Substitutions in a nanobody against a HIT domain-containing protein

The target was a HIT domain-containing protein from Betaproteobacteria.

Target sequence: MLDRRITVPQGYAERGCVLVSYRLPLLKHCFVLCSDAEGLDAAGQIELMSFFLLEAQRLALASVGDPQAFMLIHSGESVRKRASWHLHVFVVQRRWQKAWVYSVLGIKNLVLAGYTAVRGRTRKPAVDSPSTSTG

Starting nanobody, numbered sequentially along the chain: QVQLQESGGGLVQPGGSLRLSCAASGTTIRSIIVGWYRQAPGKERELVASITDDGRTFYAESVEGRFTISRDNVKNTLYLQMNSLKPEDTAMYYCRDATSGSWGQGTQVTVSS

All structures and binding changes described here were computed predictions, and none was measured.

Round 1. Proline in place of the nanobody's Asp53 gave a large predicted loss against the starting design. This CDR2 aspartate had formed a salt bridge with target Arg58, and the variant could not be placed reliably on the target. Proline removes the negative charge and restricts the backbone, either of which could have been responsible. Asp53 was retained.

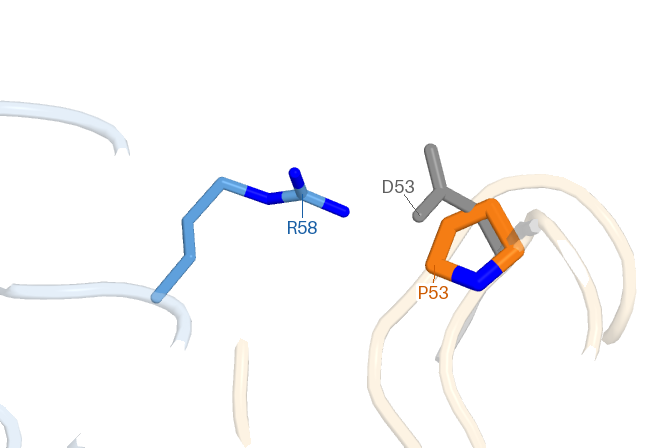
Proline in place of Asp53, overlaid on the earlier pose near target Arg58, with the old side chain gray, the new one orange and the target blue. These views use one predicted model apiece and draw its polar contacts as dashes; the text counts only contacts that most of the models share.

Round 2. With isoleucine in place of Thr57, the nanobody ranked better and became the best design so far. Neither side chain at this CDR2 position made a steady contact with the target. Elsewhere, framework Leu47 gained packing against target Ser63. The effect may have been indirect, as the contacts at position 57 did not explain it.

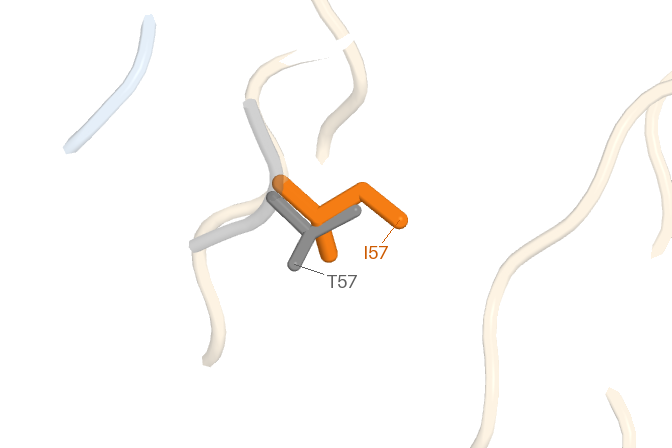
Isoleucine in place of Thr57, with no target residue near enough to be shown.

Round 3. Glutamine in place of Ile33, together with methionine in place of Ala98, came out far behind in the prediction. Ile33 in CDR1 had rested against Arg58, Leu61 and Ala62 of a target helix, and Ala98 in CDR3 against the same Leu61. No dependable binding pose emerged. A polar amide may have suited this largely nonpolar patch poorly, but the two effects could not be separated, and both substitutions were dropped.

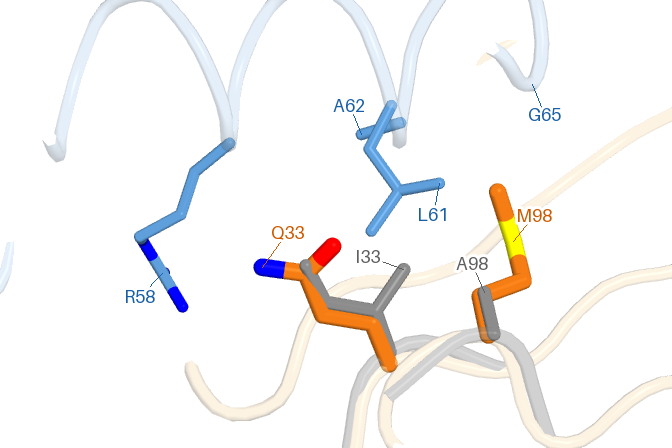
Glutamine in place of Ile33 and methionine in place of Ala98, overlaid on the earlier pose near target Arg58, Leu61 and Ala62.

Round 4. A variant with arginine in place of Asp53 and tryptophan in place of Phe58 scored far below the best design so far and was discarded. In CDR2, Asp53 had paired with target Arg58, while Phe58 lay against target Ala62 and Ser63. The variant's placement was uncertain. Repulsion between two arginines was a plausible cause, as was crowding by the larger ring.

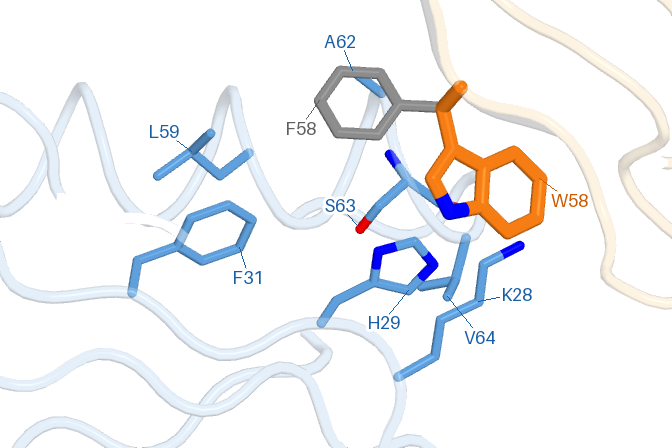
Tryptophan in place of Phe58, superimposed on the earlier pose among target Phe31, Leu59, Ala62 and Ser63.

Round 5. Leucine in place of Thr28 and leucine in place of Ala98 brought a predicted gain, and both were carried forward. Position 28 in CDR1 had no steady target contact before or after. Leu98 met target Leu61 as alanine had, and its longer side chain may have buried more nonpolar surface, although it was not tested alone. The gain came despite the loss of Leu47's contact with target Ser63 and of a hydrogen bond from nanobody Arg96 to the backbone of target Gly65.

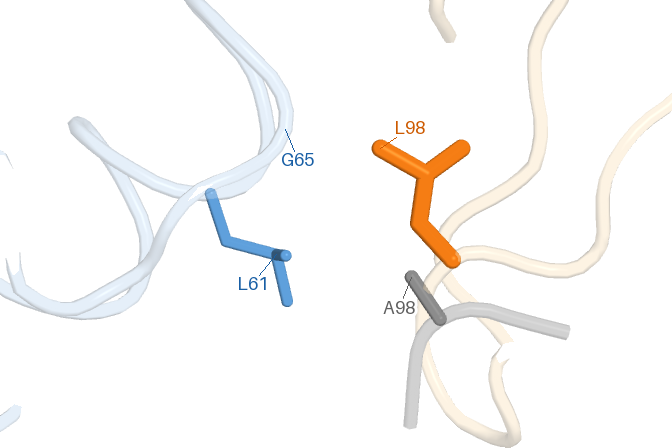
Leucine in place of Ala98, beside target Leu61 and Gly65.

Round 6. Glutamine in place of Asp53, combined with aspartate in place of Arg96, ranked far worse, and neither was kept. Asp53 had been salt-bridged to target Arg58, whereas Arg96 in CDR3 only grazed target Gly65. The prediction did not settle on a complex. Glutamine can form hydrogen bonds but lacks a charge, so the missing ion pair was again a candidate, alongside the charge reversal at position 96.

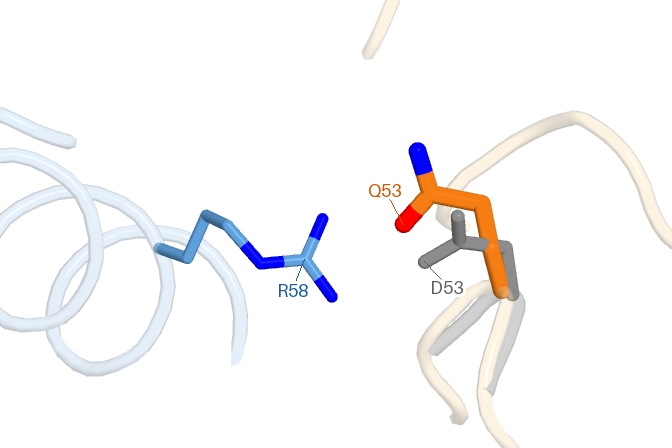
Glutamine in place of Asp53, laid over the earlier pose near target Arg58.

Round 7. A large predicted loss followed from alanine in place of Ser50 and isoleucine in place of Thr52. Within CDR2, Ser50 had hydrogen-bonded to the backbone of target Ala62, and Thr52 had lightly touched target Arg58 and Ala62. The variant had no reliable pose and was set aside. Alanine lacks the hydroxyl for that bond, and isoleucine may have been too bulky so near the helix.

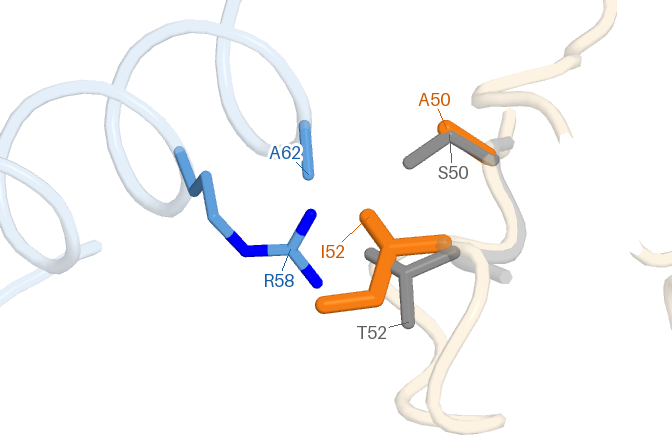
Alanine in place of Ser50 and isoleucine in place of Thr52, overlaid on the earlier pose near target Arg58 and Ala62.

Round 8. Serine in place of Thr52 and glutamine in place of Asp54 left the nanobody far behind in the prediction, so both were dropped. Thr52's contacts had been marginal, but in the best design so far Asp54 lay against target Gln10 and joined Asp53 in pairing with target Arg58. The new contacts could not be established. Losing this CDR2 charge seemed the likelier cause, though it was not isolated.

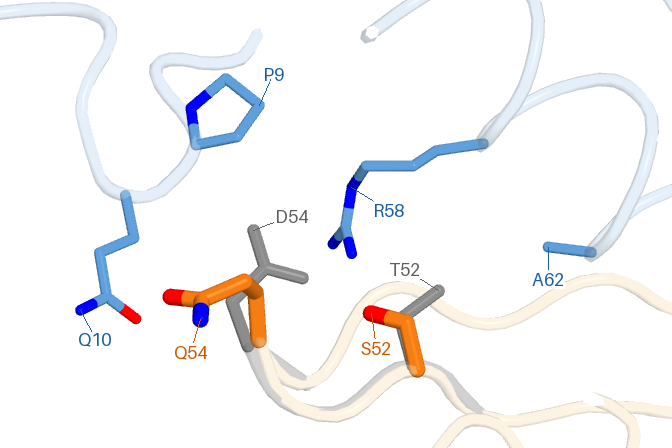
Serine in place of Thr52 and glutamine in place of Asp54, superimposed on the earlier pose near target Gln10, Arg58 and Ala62.

Round 9. With phenylalanine in place of Ile33 and aspartate in place of Thr52, the design ranked far worse. Ile33 had fitted against target Leu61 and Ala62, with Thr52 at the edge of the same helix. The variant lacked a convincing pose and was not kept. The ring may have been too large, or the carboxylate costly to shield from water, even with target Arg58 nearby.

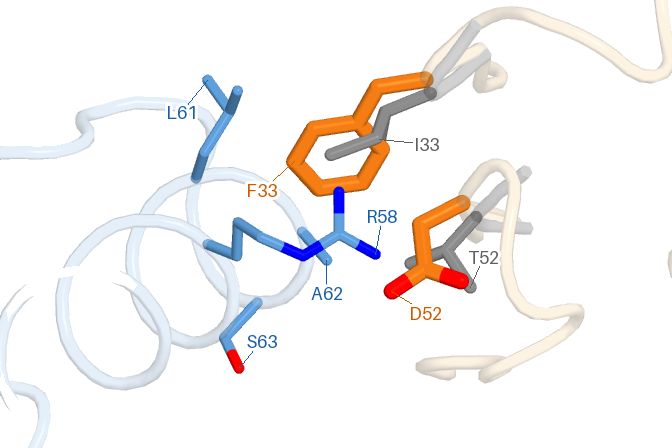
Phenylalanine in place of Ile33 and aspartate in place of Thr52, laid over the earlier pose near target Arg58, Leu61 and Ala62.

Round 10. Tryptophan in place of Ser50, histidine in place of Phe58 and valine in place of Leu98 together scored far below the best design so far. Ser50 had bonded to the target backbone at Ala62, Phe58 had nestled among target Phe31, Leu59, Ala62 and Ser63, and Leu98 had covered target Leu61. No clear binding arrangement remained. Crowding at position 50 or poorer nonpolar packing at the other sites could have contributed, and all three were discarded.

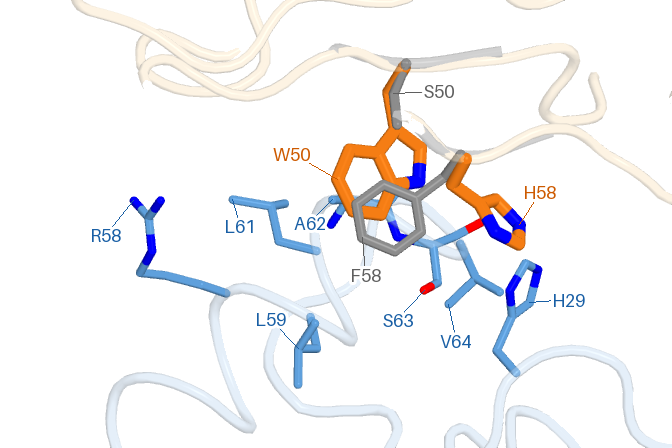
Tryptophan in place of Ser50 and histidine in place of Phe58, overlaid on the earlier pose near target Leu59, Ala62 and Ser63.

Round 11. Valine in place of Ile29, serine in place of Arg30 and leucine in place of Arg56 came out ahead in the prediction, and all were kept. The two CDR1 positions had no steady target contact in either design. Arg56 in CDR2 had touched target Pro9 and formed a salt bridge with target Glu55, but sat near the like charge of target Arg58. Leu56 packed against target Pro9 and Leu19, and Asp54 gained a hydrogen bond to the backbone of target Gln10. Better packing and relief of repulsion may have outweighed the lost salt bridge, although the CDR1 substitutions could also have contributed.

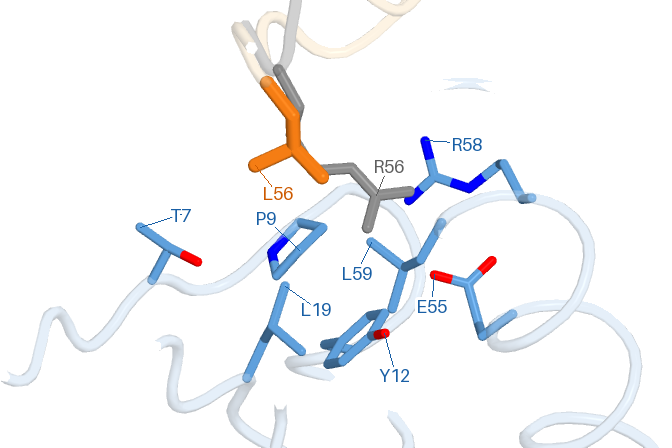
Leucine in place of Arg56, among target Pro9, Leu19, Glu55 and Arg58.

Round 12. Asparagine in place of Asp53 and aspartate in place of Leu98 produced a large predicted loss and were not retained. The original residues had engaged target Arg58 and Leu61, respectively, while the variant's position was unresolved. Asparagine keeps roughly the shape of aspartate without its charge, and Asp98 put a charge where a nonpolar contact had been. Either mismatch might have sufficed.

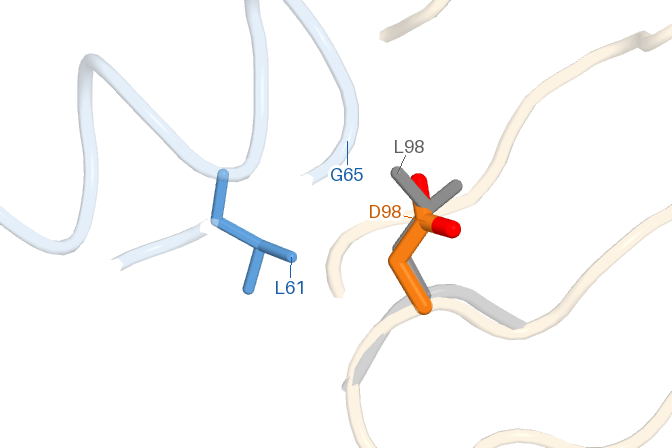
Aspartate in place of Leu98, superimposed on the earlier pose near target Leu61 and Gly65.

Round 13. The combination of tyrosine in place of Leu56 and tryptophan in place of Phe58 ranked far worse. Leu56 had rested on target Pro9 and Leu19, and Phe58 on target Phe31, Ala62 and Ser63. The variant could not be positioned with confidence and was dropped. Enlarging two nearby side chains may have overfilled this part of the interface.

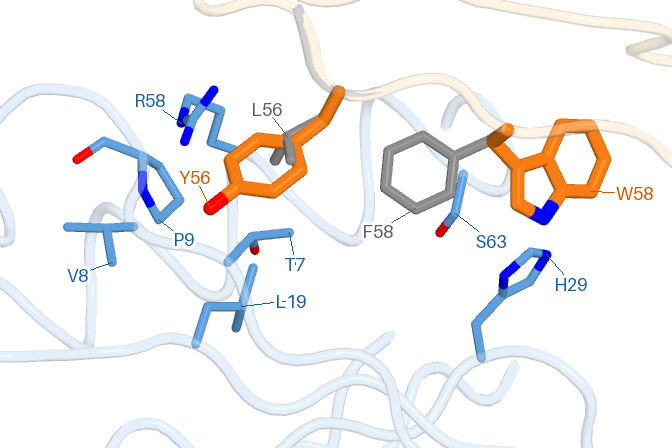
Tyrosine in place of Leu56 and tryptophan in place of Phe58, overlaid on the earlier pose near target Pro9, Leu19 and Ser63.

Round 14. Glycine in place of Ser50 scored far below the best design so far. It removed the side chain that had hydrogen-bonded to the backbone of target Ala62, and no trustworthy pose was found. As a lone substitution, it showed that the prediction depended on this serine, probably through that bond, though glycine's flexibility could also have mattered. Ser50 stayed.

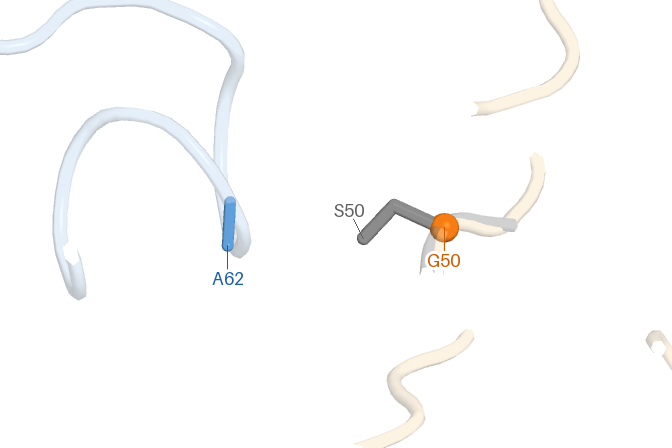
Glycine in place of Ser50, laid over the earlier pose beside target Ala62.

Round 15. Serine in place of Asp54, tryptophan in place of Phe58 and phenylalanine in place of Leu98 fell far behind in the prediction, and none was kept. Asp54 had contacted target Pro9, Gln10 and Arg58, while Phe58 and Leu98 both leaned on the target helix. The variant's pose was indeterminate. Lost charge or added bulk could have been responsible. Trp58 had now appeared in three losing variants, though never alone.

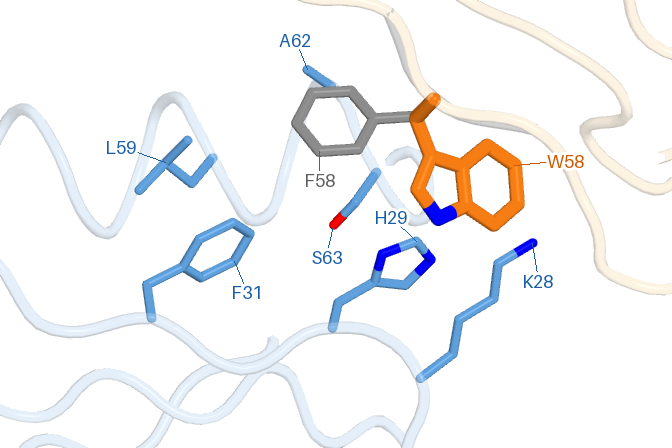
Tryptophan in place of Phe58, overlaid on the earlier pose near target His29, Phe31, Ala62 and Ser63.

Round 16. Proline in place of Thr52 with phenylalanine in place of Leu56 led to a large predicted loss. Thr52 had only brushed target Arg58 and Ala62, whereas Leu56 had packed against target Pro9 and Leu19. The variant gave no well-defined complex and was discarded. Proline may have distorted CDR2, or the rigid ring may have fitted less well than leucine.

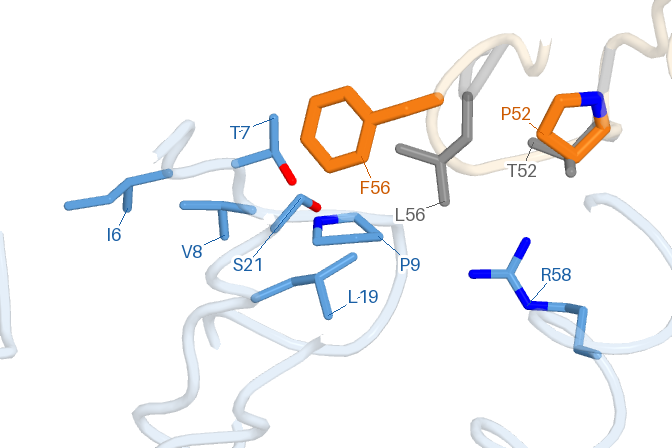
Proline in place of Thr52 and phenylalanine in place of Leu56, superimposed on the earlier pose near target Pro9, Leu19 and Arg58.

Round 17. A design with leucine in place of Ile33, asparagine in place of Asp54 and serine in place of Phe58 ranked far worse and was not kept. These substitutions reshaped the side chain facing target Leu61 and Ala62, neutralized a partner of target Arg58 and removed the ring beside target Phe31. The resulting pose was unreliable, and the loss could not be assigned to any one change.

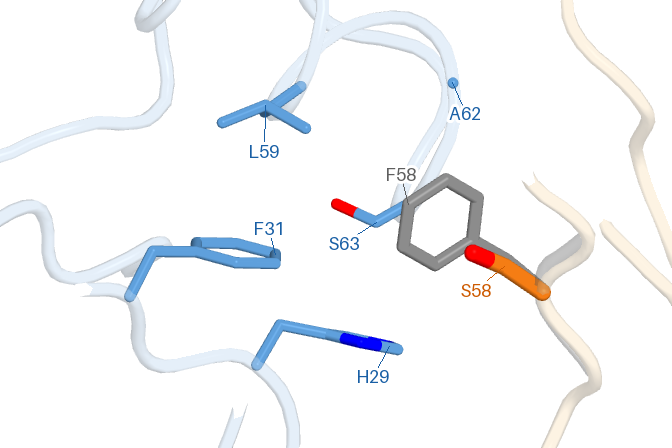
Serine in place of Phe58, laid over the earlier pose near target Phe31, Ala62 and Ser63.

The best design overall came from round 11 and ranked far better than the starting nanobody, with a confidently predicted interface. It carried the new residues Leu28, Val29, Ser30, Leu56, Ile57 and Leu98.

Final sequence: QVQLQESGGGLVQPGGSLRLSCAASGTLVSSIIVGWYRQAPGKERELVASITDDGLIFYAESVEGRFTISRDNVKNTLYLQMNSLKPEDTAMYYCRDLTSGSWGQGTQVTVSS

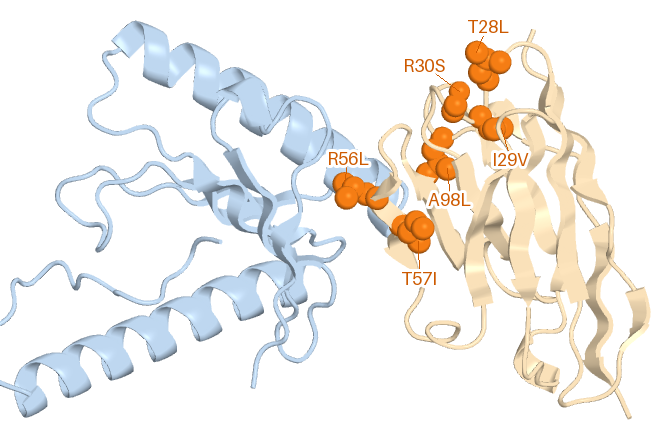
The final complex, with the target pale blue, the nanobody pale orange and the substituted side chains as orange spheres.

Taken together, the predictions favored a binder that met the target helix from Arg58 to Val64 with complementary charge and closely fitted nonpolar side chains. CDR2 carried much of the interface, with aspartates at 53 and 54 for target Arg58, a small hydroxyl at 50 for the backbone of target Ala62, leucine at 56 for target Pro9 and Leu19, and phenylalanine at 58 for target Phe31, Ala62 and Ser63. Aliphatic Ile33 and Leu98 covered target Leu61. In addition, nanobody Leu47 touched target Val64, Tyr59 made a backbone hydrogen bond to target Lys28, and framework Glu61 and Glu64 paired with target Arg23 and Lys28, but these positions were never varied.

The clearest substitutions to avoid were proline at 53 and glycine at 50, each disfavored on its own. On the less certain evidence of combined substitutions, the predictions also favored keeping both aspartates charged, retaining Ile33, Thr52 and Phe58, and avoiding aromatic rings at 56 and 98 or a negative charge facing target Leu61.